# Nanobody substitutions against a DUF3846 domain-containing protein

A lone tryptophan sits on a strand of the target, a DUF3846 domain-containing protein from Actinomycetes, in a site that also takes in a helix and several acidic loops. The binder is a 115-residue nanobody (VHH).

Target sequence: MANAILITPTGDVTEEQVNGLEDFQQHVGGYVEALSSDDGDHTIWLNEEGKIAGLPVNSKGHRIVHELTILAPDDVIVGPVLITGDLADDGETYLPPTKALRERLGLDD

Starting binder sequence: QLQLVESGGGLVQAGGSMRLSCAASRNIKGYIIGWHRQAPGKQRELVAKIVRTGTDYADSVKGRFTISRDNTKNTVYLQMNSLKVEDTAVYYCAAGYLFVRHEYWGQGTQVTVSS

This is the structural model for those sequences.
């Protein structure tokens, strides 16, 4: 079962199965950084050097991230946006995104 | 960025108790948070860590120290009981996400256990 949603800078939204450090890095295109949603139900993963690397603005990703957590006033989301649920009880994996977020993005199964 | 501020350190007699606090500047619910300590002349060592539902402790403090957190106050605590002179160190709070190479660190709080 997919445990992540990927939003690309071109506006594509896909479901992904990500396991372990290399999968996270591949999907964001480099070393990862992370943010928690305000309610704690999601973790948002980004390229930690995306602005320095000149990655393209991700307008859809920015809108979704802004709905999930408070961003700095001038912050902009660049590059791929990968969204999981919270850290699982094993401390080594992440839960899938909530049904509500999947529905928000048109991914409801 | 995430800022961490430790408090609660000071002087305590051996056998006594002390509680350290680590106040975070924003929501800590996604973070793995740990207490580390560095005694004079020694390398910094992990003392305790807390993830969403689990805790882990260094063998030297098991049964004596308890890590906990209050997500509504964005604060992590280290309750230290049955303190020993060997527990004397600067205690640091650190926070990070799984897979993220950067960790955020506080400036530390001194704990001194006198015999």
């Amino acid at each position: 079962m997919a445990n992540a949603i990927l939003i690309t800078p071109t506006g594509d939204v896909t479901e992904e199965q990500v396991n372990g450090l290399e999968d996270f890095q591949q999907h964001v295109g480099g070393y990862v950084e992370a943010l928690s949603s305000d309610d704690g139900d999601h973790t948002i993963w980004l390229n930690e050097e995306g602005k320095i690397a000149g990655l393209p603005v991700n307008s859809k990703g920015h809108r979704i991230v802004h709905e999930l957590t408070i961003l700095a006033p001038d912050d902009v989301i660049v590059g791929p946006v990968l969204i999981t649920g919270d850290l699982a009880d094993d401390g080594e994996t992440y839960l899938p995104p909530t049904k509500a977020l999947r529905e928000r993005l048109g991914l409801d199964d | 960025q995430l800022q961490l501020v430790e408090s609660g350190g000071g002087l305590v007699q051996a056998g006594g108790s002390m509680r350290l606090s680590c106040a975070a500047s924003r929501n800590i619910k996604g973070y793995i948070i740990g207490w580390h300590r560095q005694a004079p002349g020694k390398q910094r060592e992990l003392v305790a860590k807390i993830v969403r539902t689990g805790t882990d402790y260094a063998d030297s403090v098991k049964g004596r120290f308890t890590i906990s957190r209050d997500n509504t106050k964005n604060t992590v605590y280290l309750q230290m009981n049955s303190l020993k002179v060997e527990d004397t160190a600067v205690y640091y709070c650190a926070a990070g996400y799984l897979f993220v190479r950067h960790e955020y660190w506080g400036q530390g709080t001194q704990v001194t256990v006198s015999s």

All structures and binding effects here come from computation rather than measurement. Residues are numbered sequentially along each chain, not by an antibody scheme.

## Arg52 to Lys

With Arg52 to Lys in CDR2, predicted affinity rises relative to the starting design. Both residues form a salt bridge with target Asp86 and a hydrogen bond to the Leu87 backbone, but lysine also rests against target Ala88 and Asp89. Its slimmer tip may fit this acidic loop more closely. Elsewhere, binder Lys29 gains a salt bridge with target Asp41. Lys52 is carried forward.

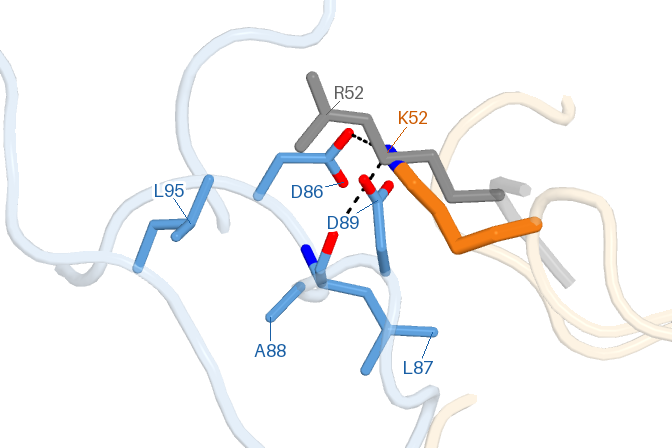
Arg52 to Lys beside target Asp86, Leu87, Ala88 and Asp89, with the old side chain gray, the new one orange and target residues blue. Dashes in these pictures mark polar contacts in a single prediction; the text goes by what most predictions agree on, which may be fewer bonds.

## Tyr97 to Leu

Tyr97 to Leu, in CDR3, improves predicted binding over the best design so far. Tyrosine lies against target Ala34, Leu35 and Thr43 and hydrogen bonds to Ser36, whereas leucine keeps only the Ala34 contact. Binder Arg26 gains a hydrogen bond to target Thr69, and binder Val100 loses touch with target Val32. These contacts do not readily explain the gain, though a nonaromatic side chain may sit more easily on the strand. Leu97 is kept.

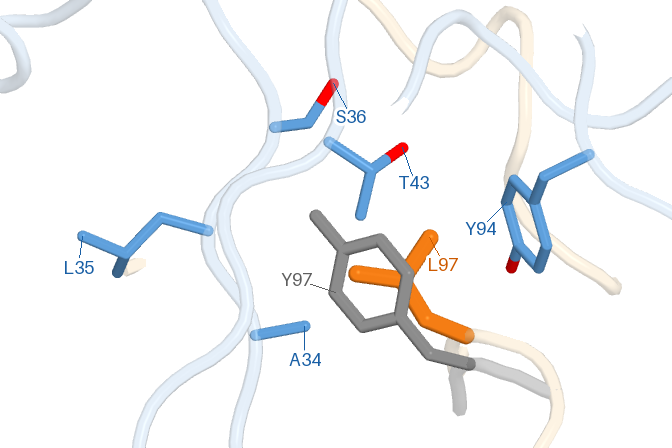
Tyr97 to Leu with target Ala34, Leu35, Ser36 and Thr43.

## Gly30 to Ser

Changing Gly30 to Ser in CDR1 is expected to leave an about equally good binder. Glycine only grazes target Asp86 and Leu87, while serine hydrogen bonds to Asp86 and the Gly40 backbone. Binder Leu98 adds a backbone hydrogen bond to target Tyr94, and binder Lys29 stops touching Asp86. The new bonds may merely repay the cost of displacing water. Gly30 stays.

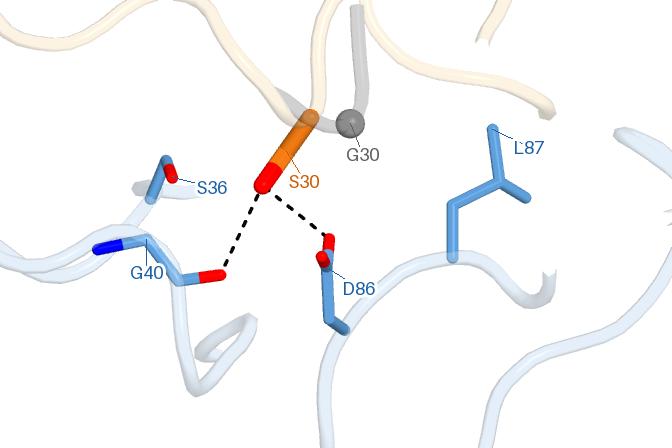
Gly30 to Ser near target Gly40, Asp86 and Leu87.

## Arg101 to Phe

For Arg101 to Phe in CDR3, computed affinity worsens sharply. Arginine lies against target Tyr31 and forms a salt bridge with target Glu48. The variant cannot be placed reliably on the target, so its contacts are unknown. Phenylalanine cannot pair with a carboxylate, which plausibly accounts for the loss. Arg101 stays.

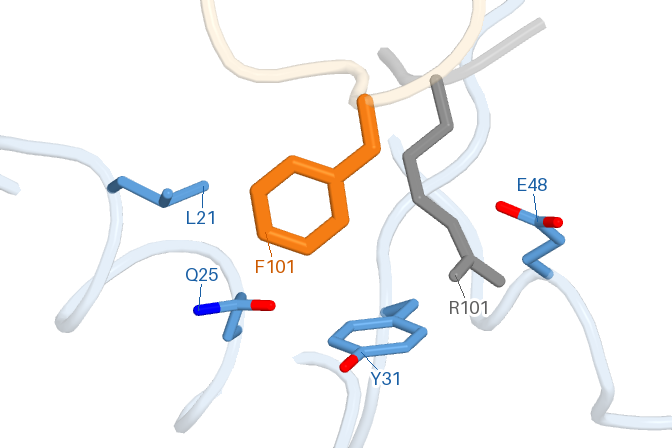
Arg101 to Phe with target Tyr31 and Glu48.

## Tyr31 to Phe and Val100 to Ser

The variant combining binder Tyr31 to Phe in CDR1 with Val100 to Ser in CDR3 is predicted to engage the target more strongly than the best design so far. Either ring at position 31 touches target Ser36. Valine rests on target Glu33, while serine only skims the strand from Val32 to Ala34.

Binder Gln1 now meets target Leu35 and hydrogen bonds to the Ser36 backbone, and binder Arg26 trades its hydrogen bond with target Thr69 for one with Ser36. Closer engagement of this strand may explain the gain, but neither substitution can be credited alone. Both are carried forward.

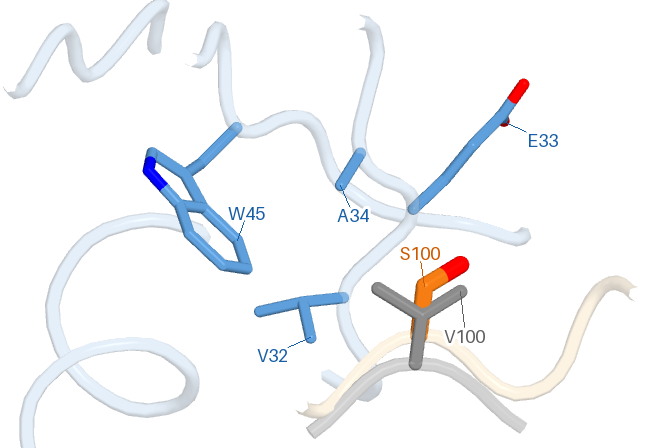
Val100 to Ser beside target Val32, Glu33 and Ala34.

## Asn27 to Tyr

Bearing Asn27 to Tyr in CDR1, the nanobody is predicted to bind less strongly. Asparagine hydrogen bonds to the backbone of target Asp39, whereas tyrosine leans on Gly40. Binder Lys29 loses both its contact with Gly40 and its salt bridge with target Asp41, while binder Arg26 gives up a hydrogen bond to target Ser36 and pairs with Asp38. The bulky ring appears to disturb the polar network around this loop. Asn27 stays.

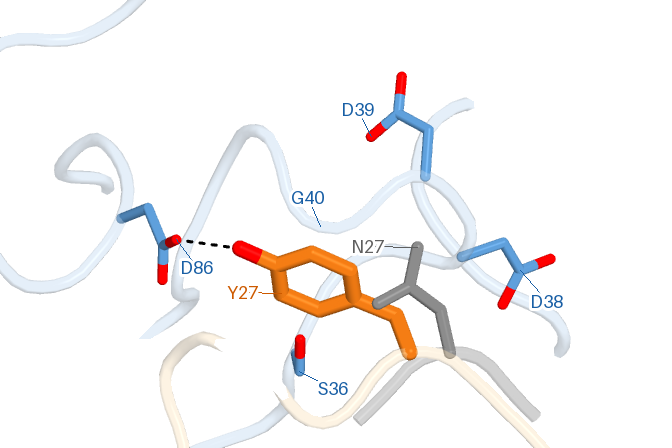
Asn27 to Tyr near target Asp38, Asp39 and Gly40.

## Lys52 to Arg

For Lys52 to Arg, which restores the starting CDR2 residue, predicted affinity falls relative to the best design so far. Arginine forms salt bridges with both target Asp86 and Asp89, but lacks lysine's Ala88 contact and its hydrogen bond to the Leu87 backbone. Binder Val51 reaches target Gly91, and binder Asn27 shifts its bond from the backbone of target Asp39 to that of Asp38. Fit seems to matter more here than an extra charge pair. Lys52 stays.

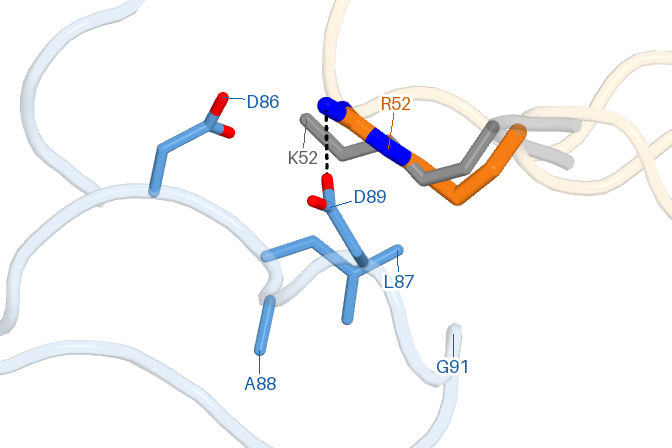
Lys52 to Arg with target Asp86, Leu87, Ala88 and Asp89.

## Lys29 to Ile and Leu98 to Gly

Together, Lys29 to Ile in CDR1 and Leu98 to Gly in CDR3 greatly reduce predicted binding. Lysine touches target Gly40 and Asp86 and pairs with Asp41. Leucine nestles against target Leu87, Glu92 and Tyr94, with a hydrogen bond from its backbone to Tyr94. No dependable bound structure emerges for the variant. The missing charge, the missing hydrophobic side chain or both could be responsible, and neither substitution is kept.

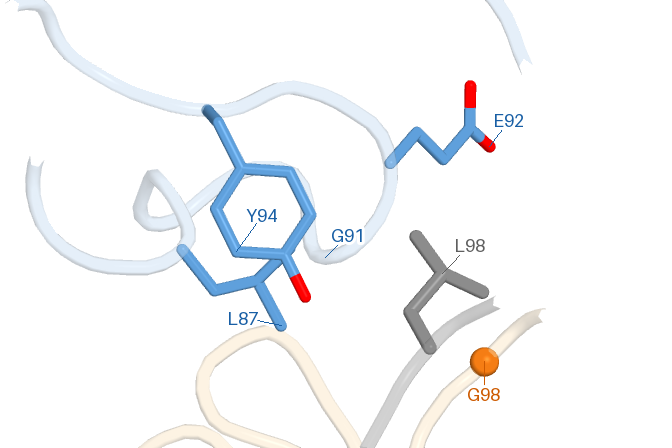
Leu98 to Gly, overlaid on the earlier design's pose, with target Leu87, Glu92 and Tyr94.

## Phe99 to Tyr

Changing Phe99 to Tyr in CDR3 leaves the nanobody about as good a binder in the prediction. Both rings sit against target Gly20, Leu21, Phe24 and Trp45. The variant loses this position's contact with target Tyr94, and binder Leu98 loses its Tyr94 hydrogen bond and its contact with target Leu87. The hydrophobic patch apparently accepts either aromatic ring. Phe99 stays.

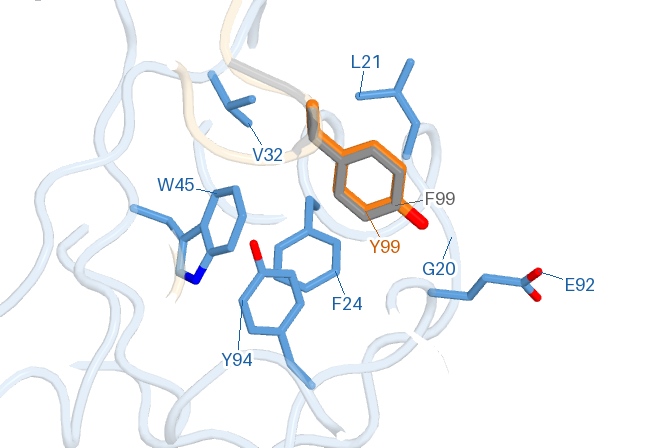
Phe99 to Tyr among target Gly20, Leu21, Phe24, Trp45 and Tyr94.

## Arg101 to Phe alongside Phe31 and Ser100

Arg101 to Phe is now made in a binder carrying Phe31 and Ser100, and computed affinity again worsens greatly. Arginine has the same target partners as before, Tyr31 and Glu48, and the variant again has no trustworthy placement. The repeat suggests that an aromatic ring cannot stand in for the charged group in either background. Arg101 stays.

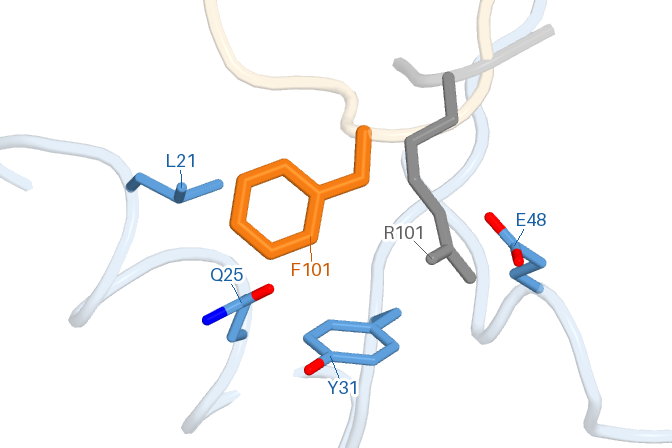
Arg101 to Phe with target Leu21, Gln25, Tyr31 and Glu48.

## Phe31 to Leu

The Phe31 to Leu variant is predicted to engage the target far less strongly than the best design so far. The CDR1 ring rests on target Ser36, which leucine hardly reaches. Binder Gln1 loses its contacts with target Leu35 and Ser36, and binder Arg26 loses a hydrogen bond to Ser36, while binder Asn27 gains one to the backbone of target Asp38. An aromatic ring may help support CDR1, but the contacts alone do not explain so large a drop. Phe31 stays.

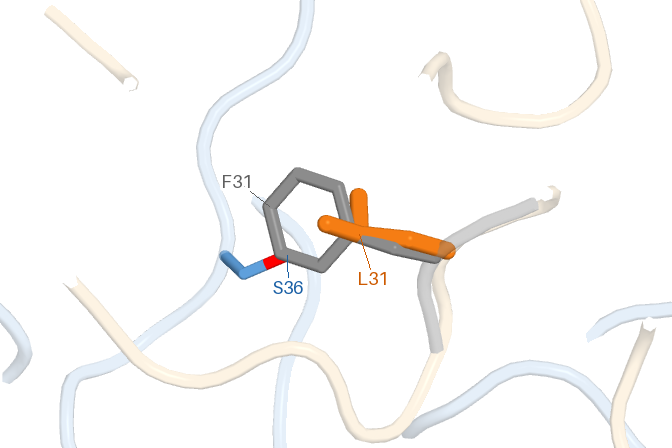
Phe31 to Leu beside target Ser36.

## Leu97 to Met

Bearing Leu97 to Met in CDR3, the nanobody binds with essentially unchanged predicted strength. Leucine here lies along target Ala34, Leu35 and Ser36, while methionine touches Ala34 and Thr43. Either nonaromatic, hydrophobic side chain seems to serve. Binder Arg26 moves a hydrogen bond from target Ser36 to Thr69, and binder Gln1 leaves the strand, suggesting that those particular contacts are dispensable. Leu97 stays.

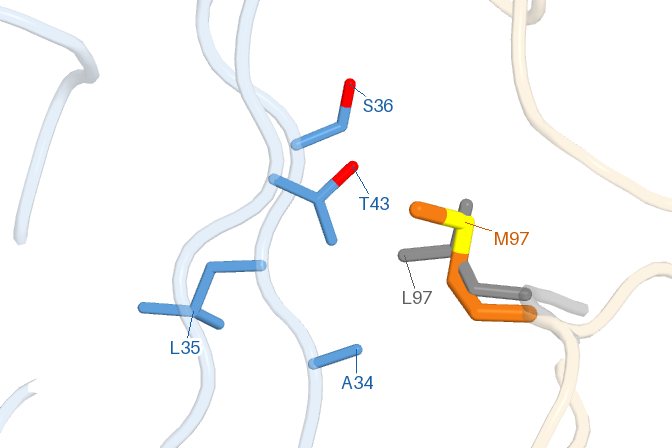
Leu97 to Met with target Ala34, Leu35, Ser36 and Thr43.

## Leu98 to Tyr and Arg101 to Ser

With Leu98 to Tyr and Arg101 to Ser, both in CDR3, predicted affinity falls steeply. The substitutions enlarge the side chain facing target Leu87, Glu92 and Tyr94 and remove the charge that pairs with target Glu48. The modelled complex is too uncertain to show new contacts, and this variant cannot separate the two effects. Neither substitution is kept.

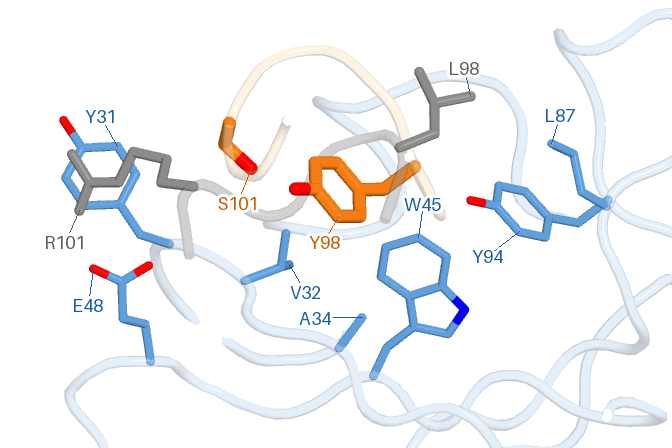
Leu98 to Tyr and Arg101 to Ser with target Tyr31, Glu48, Leu87 and Tyr94.

## Arg26 to Val

Arg26 to Val, in CDR1, reduces predicted binding by a wide margin. Arginine lies against target Ser36 and hydrogen bonds to its side chain and to the backbones of Ser36 and Ser37. Valine, short and nonpolar, makes no lasting contact, which probably explains the drop. Binder Gln1 also loses target Leu35, and binder Leu98 its hydrogen bond to target Tyr94, although binder Ser100 gains one to the backbone of target Ala34. Arg26 stays.

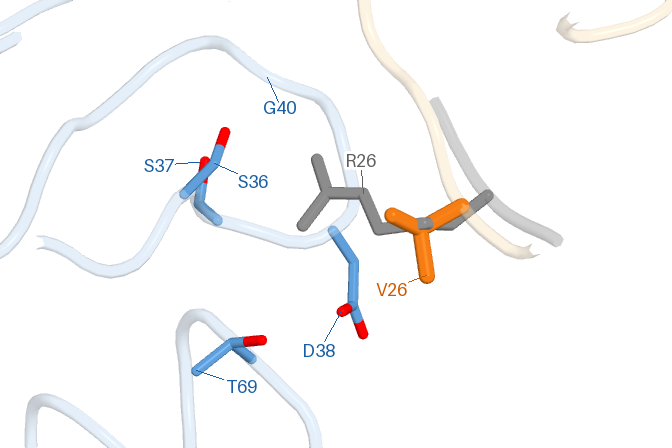
Arg26 to Val near target Ser36, Ser37 and Asp38.

## Leu98 to Tyr

Changing Leu98 to Tyr on its own is expected to leave a much weaker binder. Leucine fits against target Leu87, Glu92 and Tyr94, whereas the tyrosine variant finds no convincing bound arrangement. This substitution is therefore damaging even with binder Arg101 intact, perhaps because the space cannot hold a longer, rigid ring. Leu98 stays.

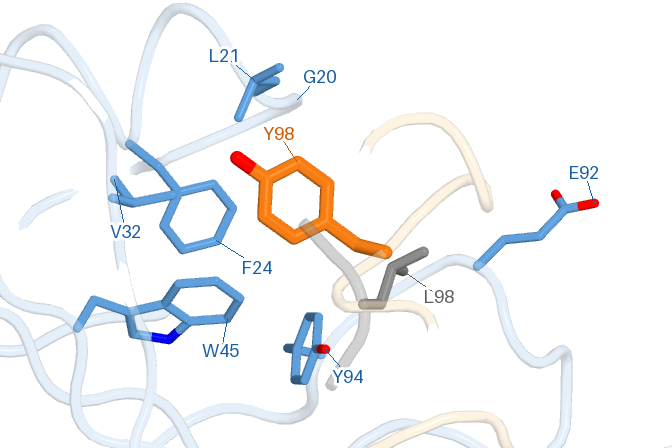
Leu98 to Tyr with target Leu21, Phe24, Trp45, Glu92 and Tyr94.

## Lys52 to Ile

For Lys52 to Ile in CDR2, computed affinity worsens severely. The isoleucine side chain can supply neither lysine's salt bridge with target Asp86 nor a hydrogen bond to the Leu87 backbone, and the variant's position on the target is unresolved. Taken with the arginine variants, this suggests that the loop calls for a long, positively charged side chain. Lys52 stays.

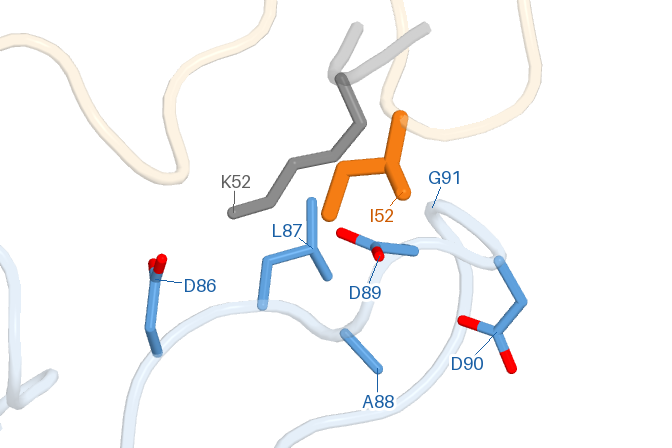
Lys52 to Ile, overlaid on the earlier design's pose, with target Asp86, Leu87, Ala88 and Asp89.

## The best design: Tyr31 to Phe, Arg52 to Lys, Tyr97 to Leu and Val100 to Ser

The best design overall carries these four substitutions. It is predicted to bind far better than the start, and its interface is modelled with confidence.

Final binder sequence: QLQLVESGGGLVQAGGSMRLSCAASRNIKGFIIGWHRQAPGKQRELVAKIVKTGTDYADSVKGRFTISRDNTKNTVYLQMNSLKVEDTAVYYCAAGLLFSRHEYWGQGTQVTVSS

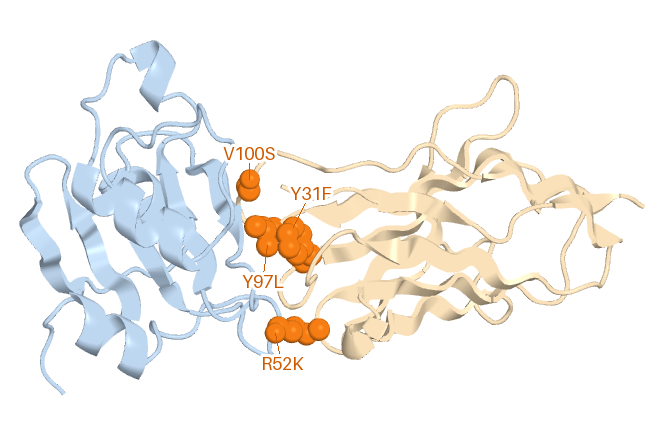
The whole final complex, with the target pale blue, the binder pale orange and the side chains that differ from the start as orange spheres.

## What this target wants from a binder

The predictions favor positive charges facing the target's acidic residues: Arg101 for target Glu48, and Lys52, in preference to arginine, for target Asp86. Binder Lys29 pairs with target Asp41, though no variant tests it alone.

In CDR3, they favor a hydrophobic run with distinct shapes. Position 97 takes leucine or methionine over target Ala34, position 98 takes leucine against target Leu87 and Tyr94, and position 99 takes phenylalanine or tyrosine at the patch around target Trp45. In CDR1, they favor Arg26 and an aromatic residue at 31 beside target Ser36, with the small, polar Asn27 at the adjoining loop.

The changes to avoid, by these predictions, are hydrophobic replacements at binder positions 26, 52 and 101, tyrosine at 27, 97 or 98, and leucine at 31. An added hydrogen bond or salt bridge does not by itself bring stronger predicted binding, so each side chain needs to suit both the shape and the charge of the surface it faces.